Substitutions in a minibinder against a Sphingomonas nucleotidyltransferase family protein

The target is a nucleotidyltransferase family protein from an unclassified Sphingomonas.

Target sequence: MRTAPGLTLSHRAALARVAHILGAARSPWWVIAGAAVALHGVPGTMVDDTDVLIDADDFGLVTAVPEVWSLDPGHSDHFRSARYAVAVLADIHVEFMAGLTVRQRGDWVPVVPRSREAVRLAGGTVFIPDRIDLAEMLTLFDRPKDVRRAAQLRGMAGG

Starting binder, the first template: MSYEERRLEGLKRLIETVLRRVAEKGKISNFLSVLPEHVREYGEELAEILDLAREAAKYPPGSPERRALIEEAFRRLNEVFRRARQ

Structure prediction before any mutation:
Amino acid sequence: MRTAPGLTLSHRAALARVAHILGAARSPWWVIAGAAVALHGVPGTMVDDTDVLIDADDFGLVTAVPEVWSLDPGHSDHFRSARYAVAVLADIHVEFMAGLTVRQRGDWVPVVPRSREAVRLAGGTVFIPDRIDLAEMLTLFDRPKDVRRAAQLRGMAGG
Amino acid sequence: MSYEERRLEGLKRLIETVLRRVAEKGKISNFLSVLPEHVREYGEELAEILDLAREAAKYPPGSPERRALIEEAFRRLNEVFRRARQ
Repeated sequence: MRTAPGLTLSHRAALARVAHILGAARSPWWVIAGAAVALHGVPGTMVDDTDVLIDADDFGLVTAVPEVWSLDPGHSDHFRSARYAVAVLADIHVEFMAGLTVRQRGDWVPVVPRSREAVRLAGGTVFIPDRIDLAEMLTLFDRPKDVRRAAQLRGMAGG
Repeated sequence: MSYEERRLEGLKRLIETVLRRVAEKGKISNFLSVLPEHVREYGEELAEILDLAREAAKYPPGSPERRALIEEAFRRLNEVFRRARQ
């Protein structure tokens, strides 16, 4: 079982709920961003939410959960999704996204992981991009916290 | 708890999480701007709560202005969900 020192017991319970909700998923899905960085074991990664990429065809699994609110995606200047839902699961804010894109030099670029690692937790299995793939994704996101986290992930690969 | 009660409780917890994040970090989520028709009768009150959160985010962490706006937002939230459960 992988150690994730930046994740509280509540966060691990939220991930178990995500794994349960997506147990019947027909396509690959991923925990990404800060929670995935913590699951890779990056020291000092403090996260209070969970971001989940899923295939649009599996979105019905998410919207079937009463606590989950499927919303028209708000468009920010930086991120967009084709489908978007939010919930509080085990006291953790969880976002589910299908068709995520990020703005790069005026264009909207798909966020599509090219790899998938299984992370076995006490309450189920979640999936994350591999360390380098996640670092590349965070570099694409290009917020100050993402750049810092990408550097941390790449430094671990040298160790 | 019934399906409808679970949905309302989930919504309340989502908004509480947003308000706490504004209080601590000044971070706003846009999900409040698009509310499902299930709670349309309270849509104006929820929109006003979002406006308070947006205004609070303009002030520094720990400022009395941010705190006052967030406290009012929580007060209104509790009233909305008190009425919704009647």

All structures are predicted, and the binding outcomes are computed from their interfaces rather than measured.

The first variant changes binder Arg6 to His and Arg21 to Ser, both in helix 1. Arg6 touches target Pro66 and forms a salt bridge with Glu67, while Arg21 pairs with target Asp48 and Asp49 and rests against His93. The modeled complex suggests that these substitutions greatly loosen binding. The binder cannot be placed reliably, so no contacts explain the loss.

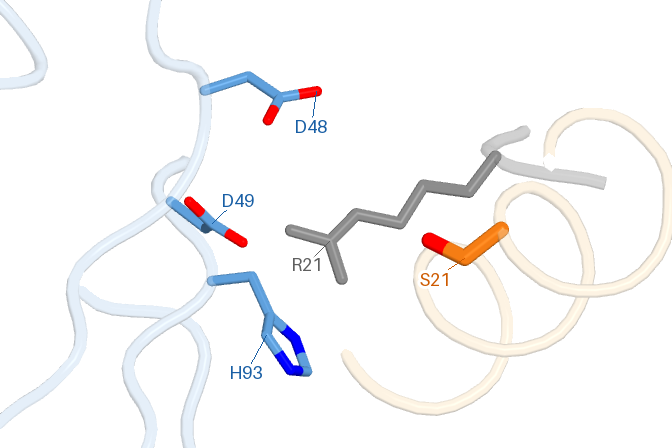
Binder Arg21 (gray) to Ser (orange) is shown with target Asp48, Asp49 and His93 (blue), the variant overlaid on the template's pose. Only one of the repeated predictions is pictured each time, with dashes for its possible hydrogen bonds; the text counts only contacts that most of the models share.

Arg6 to Gln is paired with Val34 to Ile in helix 2, where the valine only grazes target Leu71 and Asp72. In the models, this variant binds about as favorably as the template. Ile34 meets target Leu71, and Gln6 keeps Pro66 but loses Glu67, suggesting that this salt bridge is dispensable.

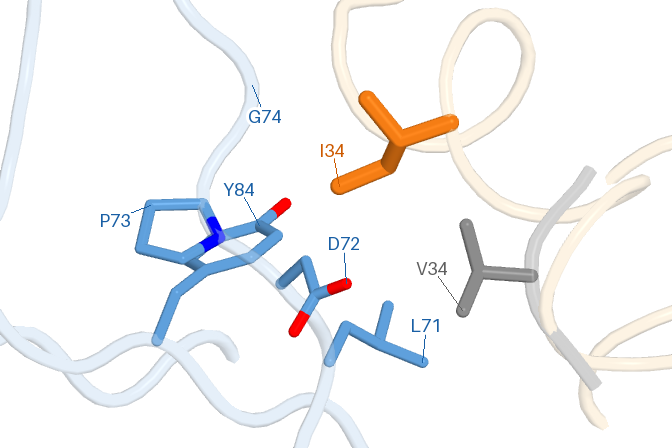
Val34 to Ile is shown with target Leu71, Asp72 and Tyr84, the template overlaid on the new pose.

Thr17 to Ser shortens a helix 1 residue lying against target His93, and Val80 to Phe enlarges a helix 4 residue with no stable target contact. The variant should bind about as avidly as the template. Ser17 hydrogen-bonds to His93, perhaps offsetting the contacts that binder Leu14 loses with target Ala87 and Val88, and binder Arg7's lost backbone bond to target Trp69.

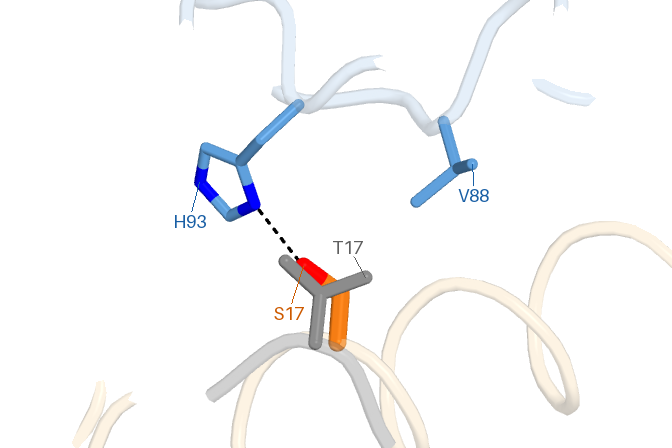
Thr17 to Ser is shown with target Val88 and His93.

Arg6 to Leu removes the charge facing target Glu67, and Leu11 to Met alters a helix 1 contact with target Trp69. Bearing both, the binder has essentially unchanged predicted affinity. Leu6 still touches Pro66 and Met11 still touches Trp69, so nonpolar contact appears sufficient here.

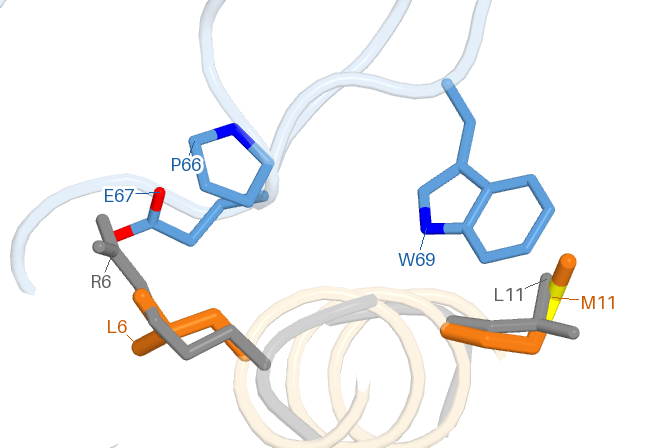
Arg6 to Leu and Leu11 to Met are shown with target Pro66, Glu67 and Trp69.

Arg21 to Phe replaces the partner of target Asp48, Asp49 and His93, alongside Val34 to Ile near target Leu71. Judged against the template, the modeled hold is neither firmer nor looser. Phe21 retains only His93, while Ile34 reaches target Leu71, Gly74 and Tyr84. The added packing may compensate for the missing salt bridges.

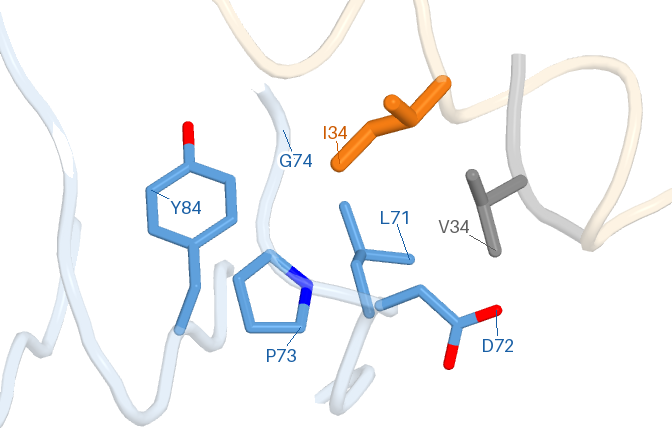
Val34 to Ile is shown with target Leu71, Gly74 and Tyr84.

In helix 2, Leu32 to Met accompanies Val34 to Lys. Leu32 has no lasting target contact, and Val34 skims the target loop at Leu71 and Asp72. The modeled complex suggests tighter binding, and this variant becomes the template. Lys34 lies against Leu71 and hydrogen-bonds to the backbone of target Pro73, although binder Arg21 loses target Asp48. Lysine plausibly suits this loop because its long stem can pack while its amine reaches a carbonyl. Met32 makes no stable contact, but an indirect contribution is possible.

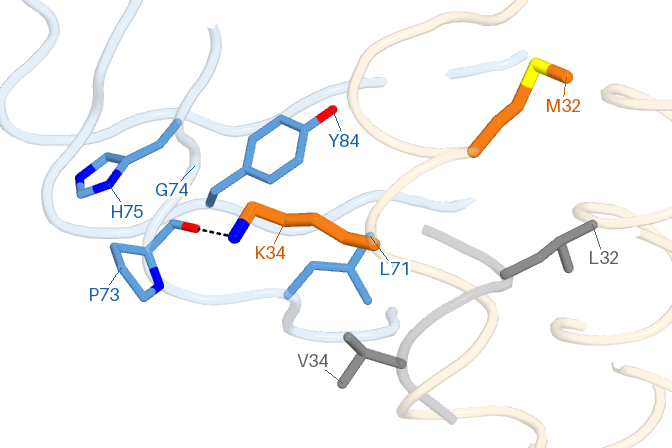
Val34 to Lys and Leu32 to Met are shown with target Leu71, Pro73 and Tyr84, the earlier binder overlaid on the new pose.

Arg13 to Leu changes a helix 1 contact with target Val88, and Phe31 to Trp enlarges a helix 2 ring set against target Leu71, Tyr84, Val86 and His93. In the models, the variant binds about as favorably as the template. Leu13 keeps Val88 and Trp31 keeps all but Leu71, which binder Lys34 also loses. Both replacements seem to supply comparable nonpolar surface to the target's strands.

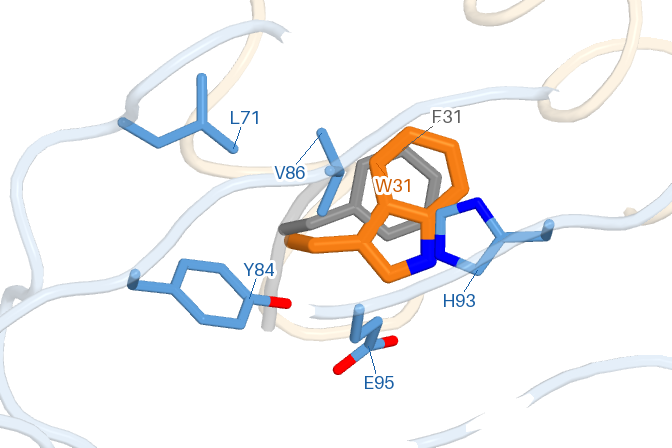
Phe31 to Trp is shown with target Leu71, Tyr84, Val86 and His93.

Val18 to Ala in helix 1 and Pro36 to Ile in helix 2 alter residues without persistent target contacts. The variant should bind more avidly, and it becomes the template. Neither new residue engages the target, but binder Lys34 gains packing against target Pro73 and Tyr84 as binder Phe31 leaves Tyr84. Both replacements favor helix more than the originals do, so the benefit may come through the binder's own shape.

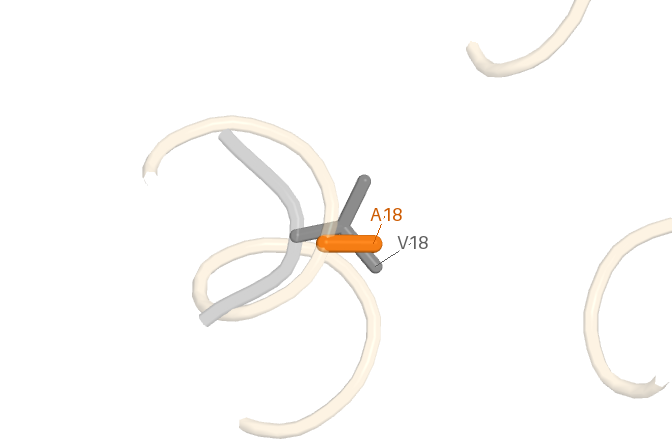
Val18 to Ala is shown, with no target residue near enough to draw.

Tyr42 to Phe removes a hydroxyl from a helix 2 ring touching target Trp69, and Gly43 to Ser changes the adjoining loop residue, which has no regular target partner. With both, the binder is predicted to bind more strongly, and they are carried forward. Phe42 keeps Trp69 and Ser43 gains no partner, so the contacts do not explain the improvement.

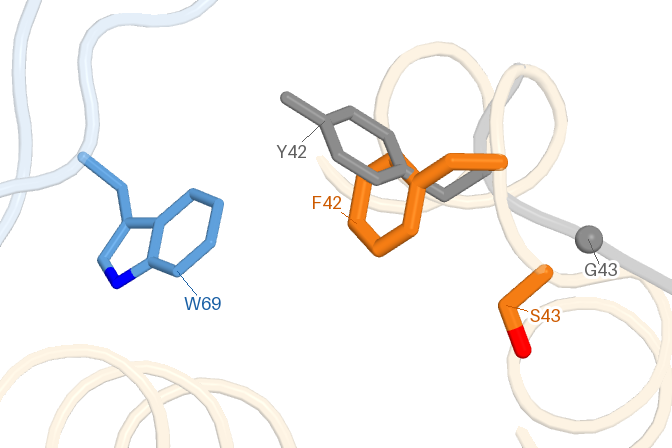
Tyr42 to Phe and Gly43 to Ser are shown with target Trp69.

Tyr3 to Met and Leu14 to Val both fall in helix 1. Tyr3 touches target Pro66, and Leu14 sits among target Trp69, Val86, Ala87 and Val88. Against the template, the computed hold is much looser. Met3 loses Pro66, Val14 loses Trp69, and the binder shifts, parting its Arg6 from target Glu67. New contacts, including a backbone hydrogen bond between Val14 and target His93, do not compensate. Valine may be too short to span this patch, though losing the tyrosine could also matter.

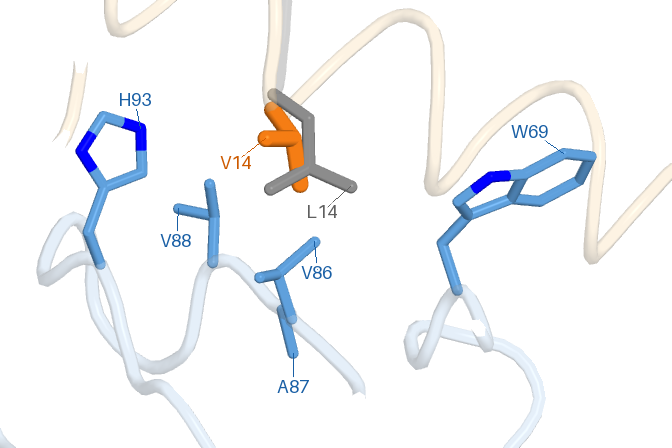
Leu14 to Val is shown with target Trp69, Val86, Ala87, Val88 and His93.

Leu35 to Ser and His38 to Gly shrink two helix 2 residues. Leu35 brushes target Leu71, while His38 lies against both Leu71 and Trp69. The modeled complex suggests far looser binding. Ser35 contacts Leu71, but Gly38 scarcely reaches it, and binder Thr17 and Phe31 both lose target His93. Lost bulk and glycine's flexibility may unsettle the helix.

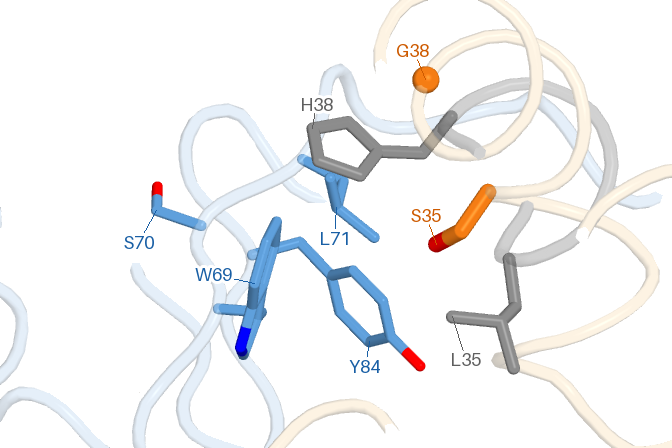
His38 to Gly and Leu35 to Ser are shown with target Trp69 and Leu71.

Lys34 to Gln replaces the residue contacting target Leu71, Pro73 and Tyr84, and Leu35 to Asn puts a polar group at the edge of Leu71. In the models, this variant binds much less favorably than the template. Gln34 trades the lysine's partners for target His75, and Asn35 meets Leu71. Binder Thr17 and Phe31 lose target His93, and binder His38 loses target Trp69, suggesting a disturbance that spreads from either substitution or both.

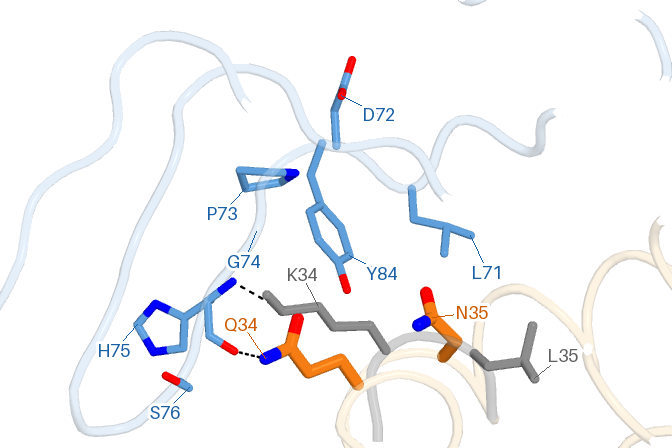
Lys34 to Gln and Leu35 to Asn are shown with target Leu71, Pro73, His75 and Tyr84.

Arg7 to Val is combined with Phe31 to Trp. In helix 1, Arg7 hydrogen-bonds to the target backbone at Pro66 and Val68 and lies along Pro66 and Trp69, while Phe31 now touches target Val86 and His93. The variant should bind much as the template does. Val7 loses those two bonds but keeps the packing and a backbone hydrogen bond to Trp69, which may be what matters most at this position. Trp31 retains only His93.

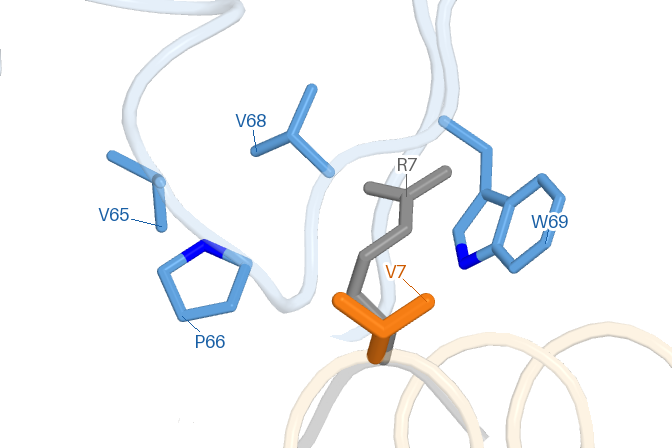
Arg7 to Val is shown with target Pro66, Val68 and Trp69.

Arg7 to Ser shortens the same partner of target Pro66, Val68 and Trp69, while Arg21 to Lys alters the contact with target Asp49 and His93. Bearing these substitutions, the binder is expected to bind far less strongly. Ser7 hardly reaches Pro66 or Trp69, and Lys21 keeps His93 without the salt bridge. Since Val7 and Phe21 are tolerated in other variants, lost packing at position 7 is the likelier cause.

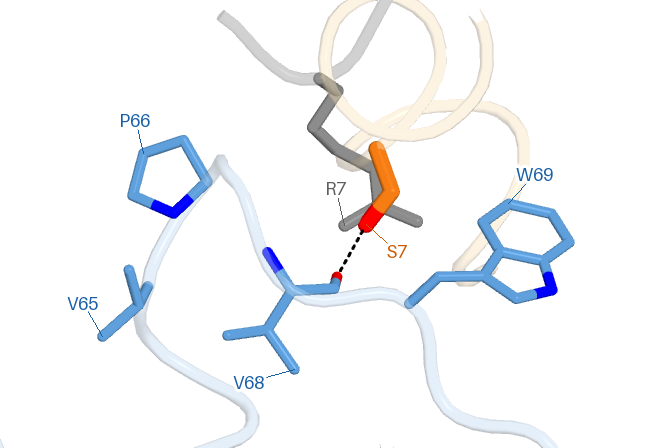
Arg7 to Ser is shown with target Pro66, Val68 and Trp69.

Leu11 to Phe and Leu14 to Gly change two neighbors of target Trp69, the second also covering target Val86 through Val88. Judged against the template, the predicted hold is far looser. No dependable binding arrangement emerges. Glycine could leave a gap and phenylalanine could crowd Trp69, but there are no contacts to confirm either idea.

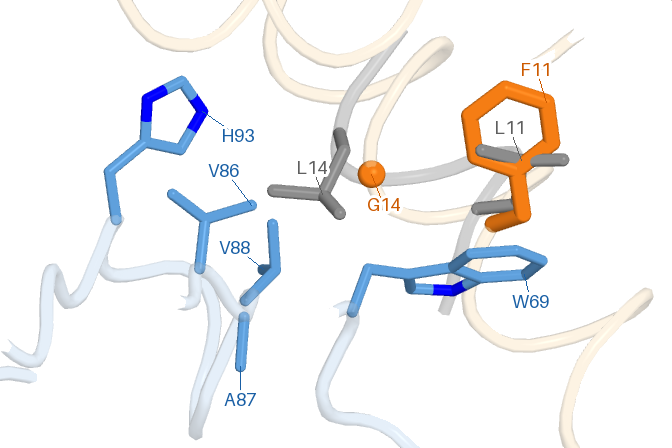
Leu14 to Gly and Leu11 to Phe are shown with target Trp69, Val86, Ala87 and Val88.

Met32 to Val changes a residue with no settled target contact, and Leu35 to Arg adds charge where leucine lightly touches target Leu71. The modeled complex suggests that the pair sharply loosens binding. Arg35 meets Leu71, but binder Lys34 loses its packing against target Leu71 and Pro73, and binder Phe31 loses target His93. Leu35 may help position helix 2, although it is never replaced alone.

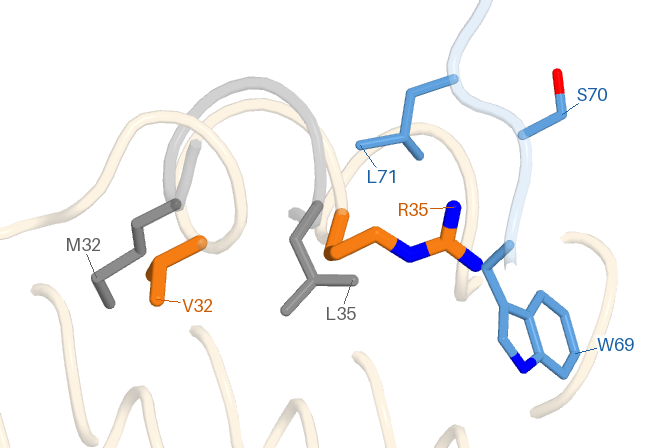
Leu35 to Arg and Met32 to Val are shown with target Trp69, Ser70 and Leu71.

Arg6 to Asn alters the contact with target Pro66 and Glu67, and Leu11 to Val shortens a side chain on target Trp69. In the models, the variant binds less favorably than the template. Asn6 keeps only Pro66, and Val11 still touches Trp69. Other variants tolerate losing the Glu67 salt bridge, so valine's shorter reach, or the weaker helix preference of both new residues, may be responsible.

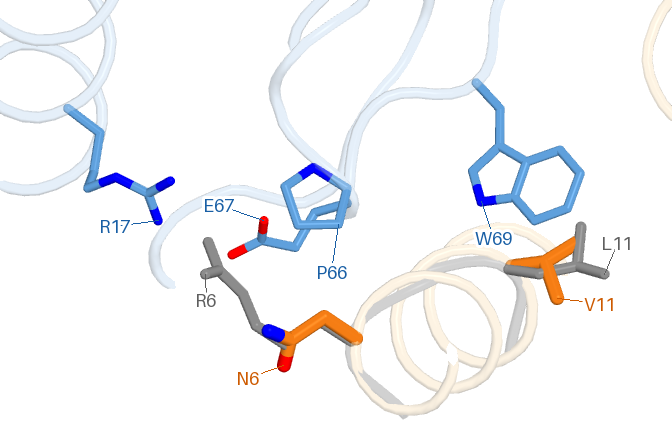
Arg6 to Asn and Leu11 to Val are shown with target Arg17, Pro66, Glu67 and Trp69.

Arg6 to Phe places a ring at the contact with target Pro66 and Glu67, while Phe31 to Leu removes one from target Val86 and His93. This variant should bind far less avidly than the template. Phe6 keeps Pro66 and Leu31 keeps both partners, but binder Thr17 loses His93 and binder Lys25 loses its salt bridge with target Asp48. Position 31 may need an aromatic ring, given that tryptophan is tolerated, though Phe6 could share the cost.

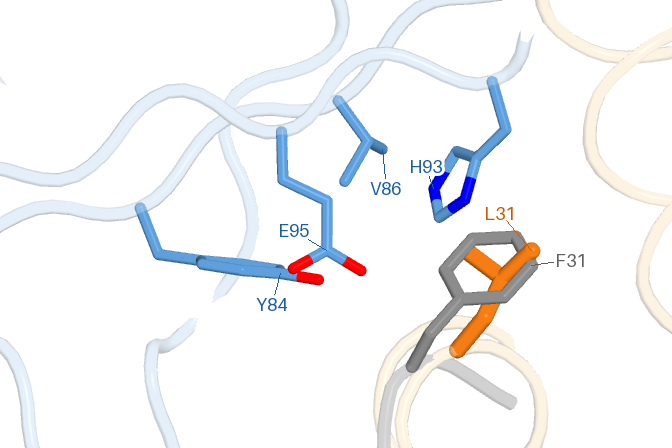
Phe31 to Leu is shown with target Tyr84, Val86, His93 and Glu95.

The best design carries Val18 to Ala, Leu32 to Met, Val34 to Lys, Pro36 to Ile, Tyr42 to Phe and Gly43 to Ser. It is predicted to bind far better than the starting binder, and its interface is modeled with confidence.

Final sequence: MSYEERRLEGLKRLIETALRRVAEKGKISNFMSKLIEHVREFSEELAEILDLAREAAKYPPGSPERRALIEEAFRRLNEVFRRARQ

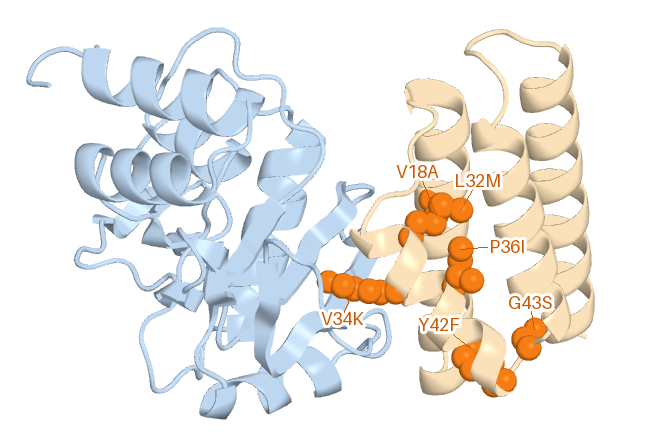
The final complex shows the target in pale blue and the binder in pale orange, with side chains that differ from the start as orange spheres.

The predictions favor a binder that surrounds target Trp69 and covers the strand residues Val86 to Val88 and His93, although paired substitutions make each positional preference an inference. On binder helix 1, they favor Tyr3 against target Pro66, enough side chain to pack at position 7 (Arg or Val), Leu or Met at 11, and Leu at 14. Binder Arg21 and Lys25 complement target Asp49 and Asp48, though charge appears optional at binder positions 6, 13 and 21.

On helix 2, the predictions favor an aromatic ring at 31, Lys34 reaching the backbone of target Pro73, Leu at 35, and His38 and Phe42 against target Trp69. Binder Ala18, Ile36 and Ser43 accompany gains without stable target contacts. The changes to avoid are those seen in variants with large predicted losses, chiefly serine at 7 or 21, smaller side chains at 14 or 38, leucine at 31, and polar or charged residues at 35.